# Designing a minibinder for a Kordiimonas gamma-glutamylcyclotransferase family protein

The target is a gamma-glutamylcyclotransferase family protein from Kordiimonas.

Target sequence: MPSYIWIQAIMVERKIQVFFYGALMSSDVMQSLGIKRRAFAPAQISGYELIIGSSATLVDSGDGIVYGILANLTHTELKQVYESHTSSVGLAGYVPEPVLVQTRGGKVVASLTYIMPEVENAAPRPGYVEKILEAAKSYGFPAWYRTHIQRFLPQSEERVA

Starting binder sequence: KFKKKDDDDDDNPYESSSAKDDIYEWWGYKFFKAVRKLMRQRKKKRSPDDSSDDDEEFLREFQKQIQEAYKQFMRFFAEAFQ

Predicted structure:
Amino acid sequence: MPSYIWIQAIMVERKIQVFFYGALMSSDVMQSLGIKRRAFAPAQISGYELIIGSSATLVDSGDGIVYGILANLTHTELKQVYESHTSSVGLAGYVPEPVLVQTRGGKVVASLTYIMPEVENAAPRPGYVEKILEAAKSYGFPAWYRTHIQRFLPQSEERVA
Amino acid sequence: KFKKKDDDDDDNPYESSSAKDDIYEWWGYKFFKAVRKLMRQRKKKRSPDDSSDDDEEFLREFQKQIQEAYKQFMRFFAEAFQ
């Protein structure tokens, strides 16, 4: 019991490195979940590809690159993000996975990321992809990556020629 | 001397501690998979004009970064499972 309490105390105070690539890159979304506004570092991971169905997730890719942010969160902050039901952008149903994150300076950081194992092939809620795209612009992710995100925007109704 | 007993446990299977070994192996597998993904990307970025000395320095620095990341990762697991 004492070692468990010690581990609990460490996790409460200790911050955990997490890589976010979806709507949680938005500071407004983070703030709405009770996470104090602060600067997060832009970063990337290799060997994955972003897809957006009903929510954002990652799939294995040989040469794929995913851009995101490296966030340093306490266990309490992660619980707020993971268990939040006030936002369709929370992490309910996501599974943690270790990744090696690269910062813009080339530093490698061991982090967790959260992956939805089975994303429904359904459109996300209105505005969901736009939040990710806006964050990608704000963090200065490459144009090709922003174009990739744009492919997941809801298609307009059939346009008249 | 104290001995921790799992009230829950291990009568379950024919082998004790299998669930812990599976979790440890799963996370270790995922970590090394992440290492291979990063190495693949870094090898593709290298110039073919790099000297052999530059190759040695590149590999040494990469291994140093991975070893540090592995230590931090395993320390967290050791604390969680002890």
């Amino acid at each position: 019991m004492p070692s468990y309490i010690w581990i609990q105390a460490i996790m409460v105070e200790r911050k955990i490195q997490v890589f976010f690539y979806g709507a949680l890159m938005s500071s407004d979304v983070m703030q709405s979940l009770g996470i104090k506004r602060r600067a997060f570092a832009p970063a990337q991971i290799s060997g994955y590809e972003l897809i957006i169905g009903s929510s954002a997730t990652l799939v294995d890719s040989g040469d794929g690159i995913v851009y995101g942010i490296l966030a340093n969160l306490t266990h309490t902050e992660l619980k707020q993000v993971y268990e939040s039901h006030t936002s369709s952008v929370g992490l309910a149903g996501y599974v943690p996975e270790p990744v090696l994150v690269q910062t813009r300076g080339g530093k490698v950081v061991a982090s967790l990321t959260y992956i939805m194992p089975e994303v429904e092939n359904a459109a996300p809620r209105p505005g969901y992809v736009e939040k990710i795209l806006e964050a990608a612009k704000s963090y200065g992710f490459p144009a090709w990556y922003r174009t990739h995100i744009q492919r997941f925007l809801p298609q307009s109704e059939e346009r008249v020629a | 001397k104290f001995k921790k007993k799992d009230d829950d446990d291990d009568d379950n299977p024919y082998e004790s501690s299998s669930a812990k070994d599976d979790i440890y192996e799963w996370w270790g597998y995922k970590f090394f998979k992440a290492v291979r993904k990063l190495m693949r990307q870094r090898k593709k970025k290298r110039s073919p004009d790099d000297s052999s000395d530059d190759d040695e320095e590149f590999l040494r620095e990469f291994q140093k970064q991975i070893q540090e990341a592995y230590k931090q990762f395993m320390r967290f697991f050791a604390e969680a499972f002890q």

All structures and effects on binding described here are computed predictions, not laboratory measurements.

## L38M+R42A

In the binder's first helix, L38 rests against target L100, Q102 and V108, while R42 hydrogen-bonds to target Q102 and the G106 backbone. Would L38M+R42A hurt binding?

Yes, it's predicted to hurt. M38 keeps only L100 and V108, A42 has no lasting contact, and binder Q41 loses its hydrogen bond to Q102. Either substitution could be responsible. The starting sequence remains the working design.

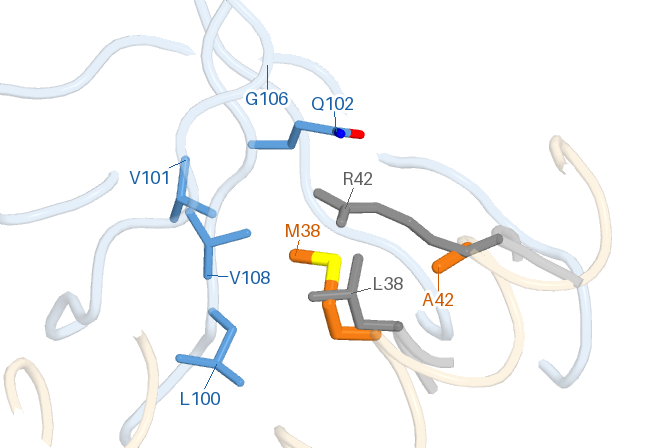
L38M+R42A near target L100, Q102, G106 and V108, with old side chains gray, new ones orange and target residues blue. The close-ups each come from a single predicted structure, whose polar contacts are dashed; the discussion ignores those that don't recur across predictions.

## A69Q

Binder A69, in the second helix, grazes target L100 and A110. Is A69Q a help, a hindrance or neither?

A major hindrance, by prediction. The mutant cannot be placed reliably on the target. A long polar side chain probably fits poorly against this hydrophobic patch.

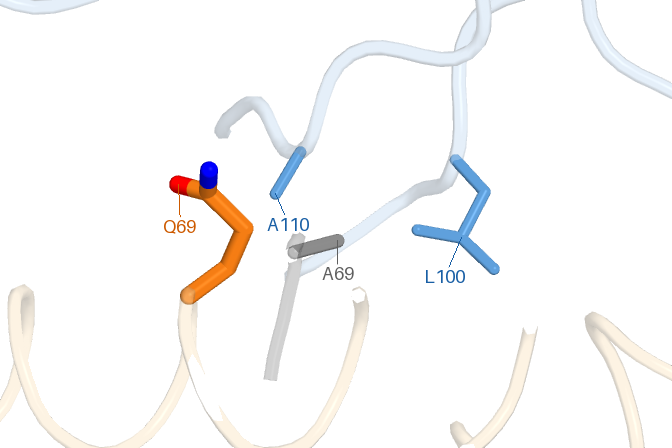
A69Q laid onto the working design's pose, beside target L100 and A110.

## L38F

Does binding get better or worse with L38F, which replaces the binder leucine lying against target L100, Q102 and V108?

Worse, the prediction says. F38 reaches the same three residues, but binder Q41 loses its hydrogen bond to Q102. The rigid ring may fit this surface less comfortably than leucine.

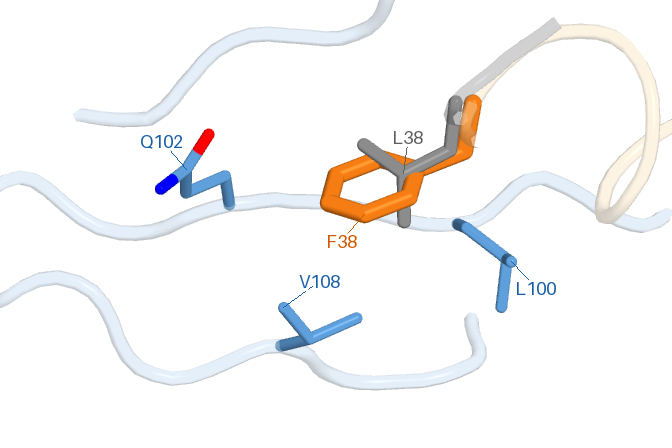
L38F with target L100, Q102 and V108.

## Q41H+R42L

Binder Q41 touches target S46 and hydrogen-bonds to Q102, while binder R42 bonds to Q102 and the G106 backbone. Assume Q41H+R42L is introduced: is binding predicted to drop?

No, it's predicted to stay about level, and the pair is not kept. H41 still touches S46, L42 brushes Q102, and binder F73 gains target A110. The hydrogen bonds seem dispensable here, or else other packing offsets their loss.

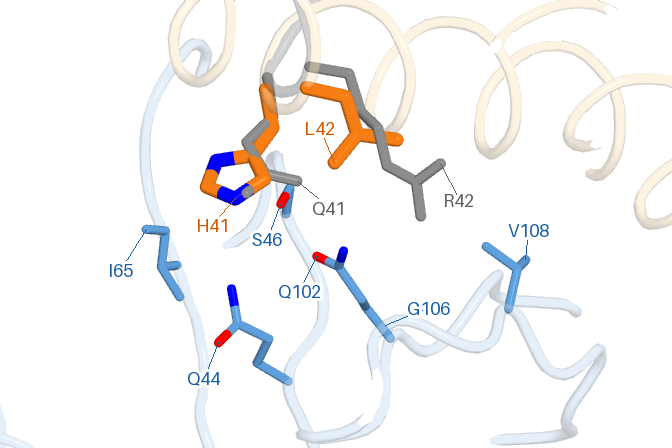
Q41H+R42L with target S46, Q102 and G106.

## A69I

What is the verdict on A69I, which enlarges the binder alanine skimming target L100 and A110?

Unfavourable; predicted binding goes down. I69 meets A110 and binder W26 gains target E97, but binder R40 loses its bond to the target G62 backbone and binder Q65 leaves target V108. The added bulk may nudge the helices out of position.

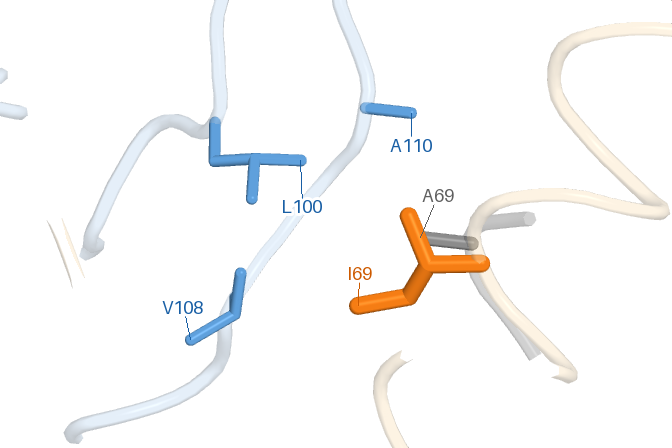
A69I with target L100, V108 and A110.

## L38H

Would L38H, putting histidine where the binder's leucine meets target L100, Q102 and V108, hurt how the binder sticks?

Yes, it's expected to hurt. No dependable bound arrangement emerges. A polar ring is probably a poor partner for the hydrocarbon side chains of L100 and V108.

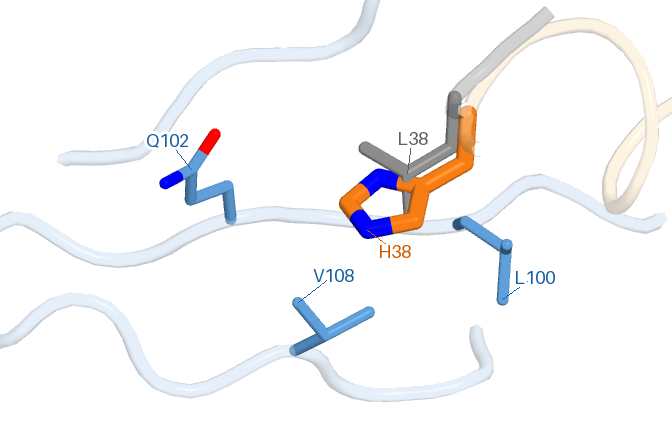
L38H with target L100, Q102 and V108.

## A80D

Binder A80, near the end of the second helix, has no stable contact with the target. Does A80D help, hinder or do neither?

Neither, really, in the prediction, so alanine stays. D80 only grazes target H75, probably too lightly to matter.

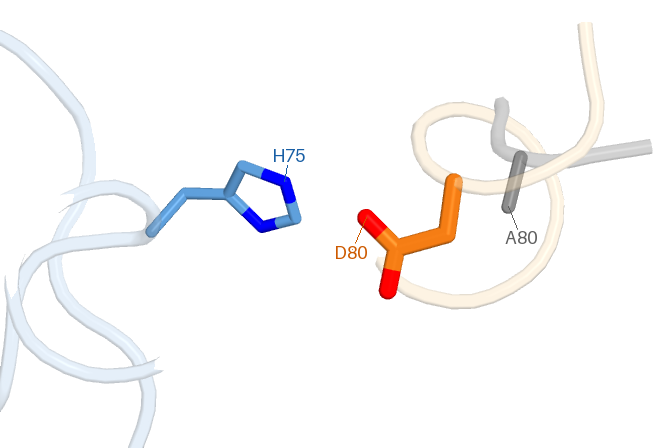
A80D beside target H75, with the old binder laid onto the new pose.

## L38I

L38I moves a branch in the binder side chain that contacts target L100, Q102 and V108. Is binding better or worse?

Most likely worse, as computed. The mutant's placement on the target is uncertain. Isoleucine matches leucine in size and is also hydrophobic, which suggests that shape matters here.

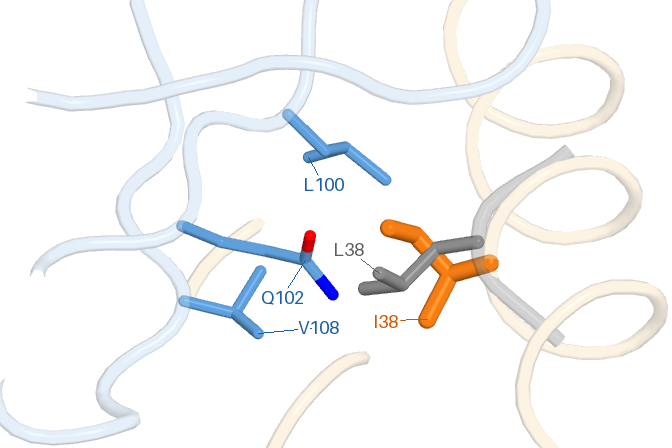
L38I with target L100, Q102 and V108.

## Q41H

Suppose Q41H alone replaces the binder glutamine that touches target S46 and hydrogen-bonds to Q102. Is binding expected to fall?

No, it's expected to hold roughly steady, and glutamine stays. H41 hydrogen-bonds to S46 instead and rests against target S46 and I65, apparently an even trade.

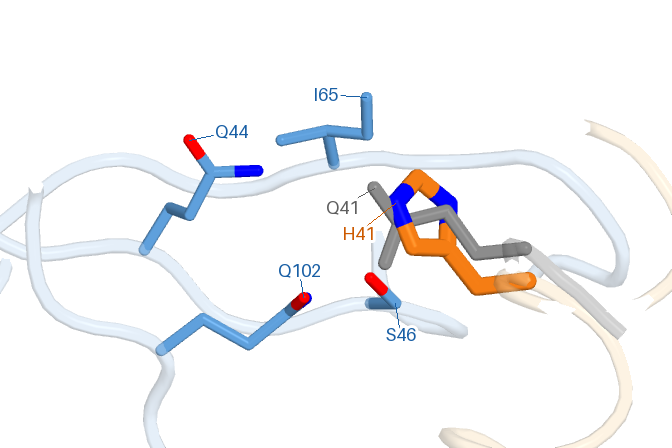
Q41H with target S46, I65 and Q102.

## A34I+Q65T

Binder A34, in the first helix, sits against target V99 and L100. Binder Q65, in the second, touches target V108 and hydrogen-bonds to the G106 backbone. What verdict does A34I+Q65T earn?

Very unfavourable; predicted binding falls sharply. The mutant finds no convincing position on the target. Isoleucine may crowd a close approach, and threonine may be too short to reach G106, but the effects cannot be separated.

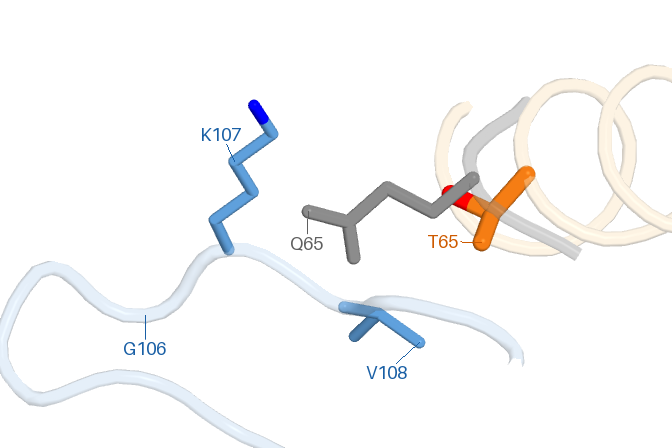
Q65T with target G106, K107 and V108, the mutant laid onto the working design's pose.

## F76I+A80W

Neither F76 nor A80, late in the binder's second helix, holds a consistent target contact. Would F76I+A80W hurt binding?

No, it's actually predicted to help. I76 settles against target I16, A110, S111 and L112, and W80 against target P96 and L112. Covering this largely hydrophobic surface probably explains the gain, though neither substitution can be credited alone. Both enter the working design.

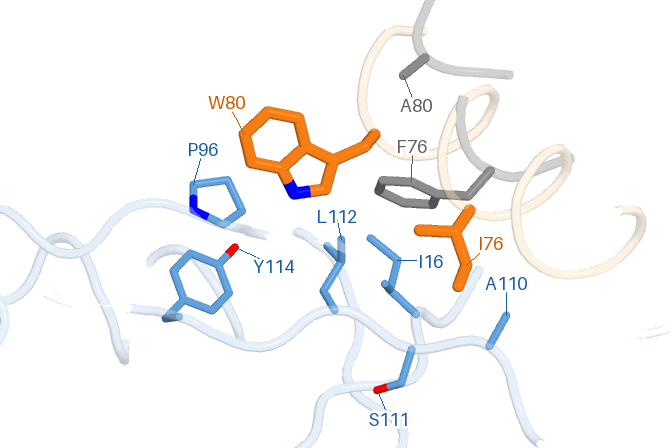
F76I+A80W with target I16, P96, A110, S111 and L112, the old binder laid onto the new pose.

## Q41K

Binder Q41 still touches target S46 and hydrogen-bonds to Q102. Is Q41K a help, a hindrance or neither?

A large predicted hindrance. K41 contacts target S46 and I65 and bonds to the D63 backbone, and binder F31 gains target L100. However, binder R40 loses its hydrogen bond to target G62 and its salt bridge with D63, and binder R42 loses its bond to Q102. The new positive charge may displace R40 from this target loop.

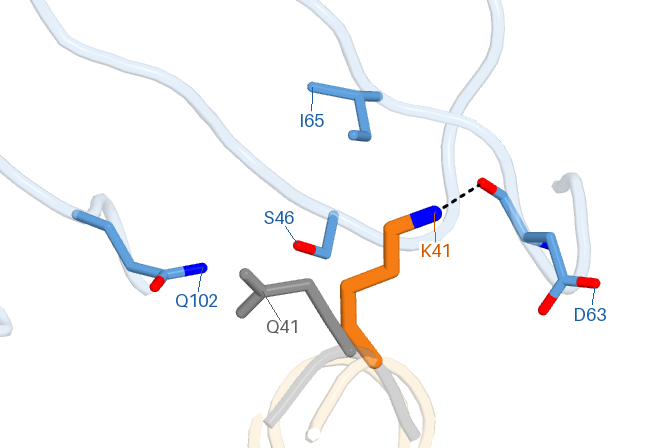
Q41K with target S46, D63, I65 and Q102.

## K44R

Binder K44, in the first helix, leans on target D63 and forms a salt bridge with it. Does binding to the target get worse or better with the K44R mutant?

Most likely neither, as modelled, so lysine stays. R44 touches D63 without the salt bridge. Retaining a positive charge nearby may be enough.

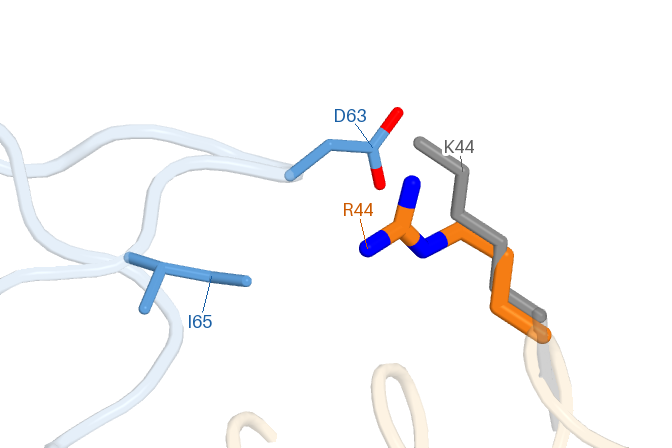
K44R with target D63 and I65.

## A69V

Binder A69 now lightly touches target L100, V108 and A110. Assume A69V is introduced: is binding predicted to drop?

Yes, it's predicted to drop. V69 presses on all three, but binder R42 loses its hydrogen bond to target Q102. As with glutamine and isoleucine, the likely trouble is too little room.

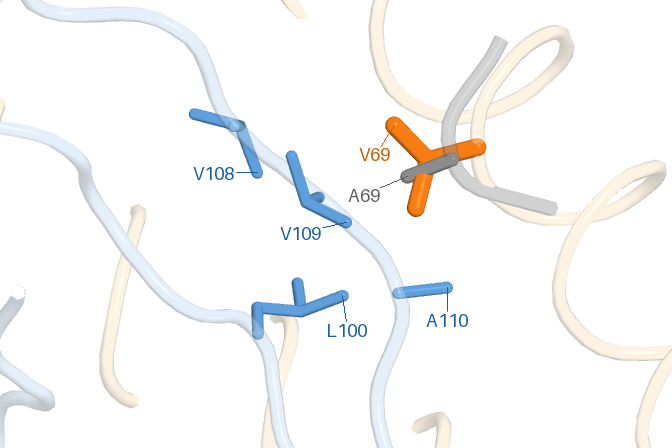
A69V with target L100, V108 and A110.

## R42S

In the working design, binder R42 hydrogen-bonds to target Q102. What is the verdict on R42S?

Unfavourable; computed binding goes down. S42 makes no lasting contact, binder Q41 loses its bond to Q102, and binder K44 loses its salt bridge with target D63, although binder Q65 gains a bond to the target V108 backbone. Since leucine is tolerated here alongside Q41H, side-chain size may matter more than charge.

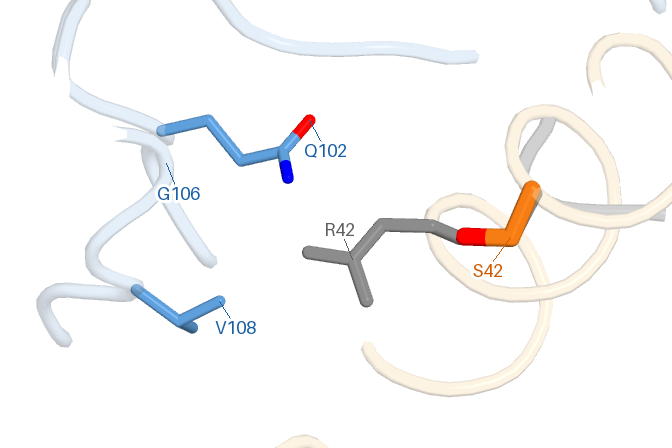
R42S with target Q102, G106 and V108.

## V35H+L38Y

In the binder's first helix, V35 skims target L100, while L38 lies against L100, Q102 and V108. Would V35H+L38Y hurt binding?

Yes, it's predicted to hurt badly. There is no trustworthy pose from which to read contacts. Two rings bearing polar groups may crowd L100. The other L38 mutants make tyrosine a suspect, but histidine may contribute too.

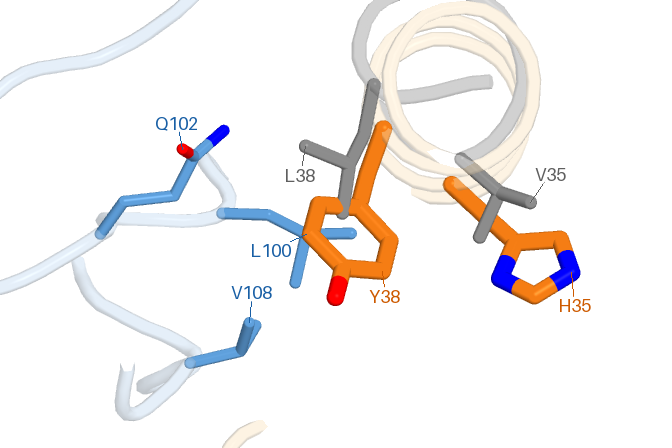
V35H+L38Y with target L100, Q102 and V108.

## V35A

V35A trims the binder valine that just reaches target L100. Is that a help, a hindrance or neither?

A help, by prediction. A35 still only grazes L100, but binder F31 now rests on that residue and binder W27 gains contact with target P96. A smaller side chain may let the helix settle more snugly. V35A joins the working design.

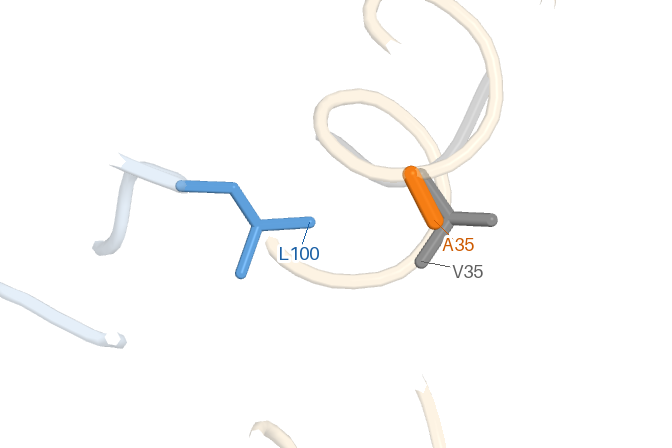
V35A with target L100.

## E79I

Binder E79, in the second helix, lies against target R14 and forms a salt bridge with it. Does binding get better or worse with E79I?

Better, the prediction says. I79 touches both R14 and target I16, and binder R75 no longer sits close to the like-charged R14. Added hydrophobic contact and reduced repulsion may outweigh the lost salt bridge. E79I is carried forward.

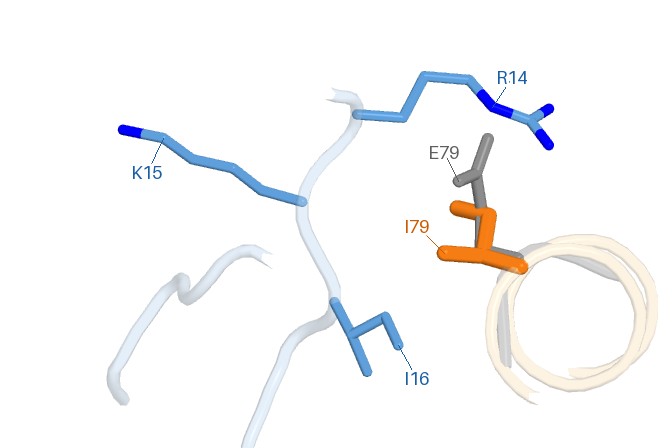
E79I with target R14, K15 and I16.

## V35A+F76I+E79I+A80W

Which design comes out best overall?

The one carrying these four substitutions. It is predicted to bind far better than the starting design, with a confidently modelled interface.

Final binder sequence: KFKKKDDDDDDNPYESSSAKDDIYEWWGYKFFKAARKLMRQRKKKRSPDDSSDDDEEFLREFQKQIQEAYKQFMRIFAIWFQ

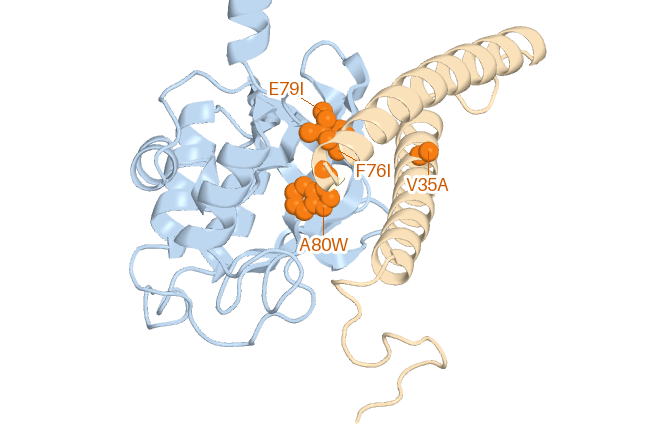
The whole final complex, with the target pale blue, the binder pale orange and side chains that differ from the start as orange spheres.

## What does this target want from a binder?

The predictions favor a close hydrophobic fit over the target's strands. Binder W27 covers target P96, P98 and L112, binder F31 and A34 meet target L100, and binder L38 lies on target Q102 and V108. Leucine is preferred at binder position 38, and alanine at 35 and 69. Late in the second helix, larger hydrophobic side chains are favored: I76, I79 and W80 together cover a patch that includes target I16, L78, P96, L112 and Y114.

Polar contacts complete the modelled interface. Binder K30 pairs with target E97, binder K33 and K37 with target D60, and binder R40 and K44 with target D63. Binder position 44 also accepts arginine, and 41 takes glutamine or histidine.

In the binder, the predictions argue against enlarging A69, putting rings or isoleucine at 38, placing lysine at 41, cutting R42 down to a small residue, or combining A34I with Q65T. They favor small side chains where the helices approach target L100, with new hydrophobic contact added around target I16 and L112.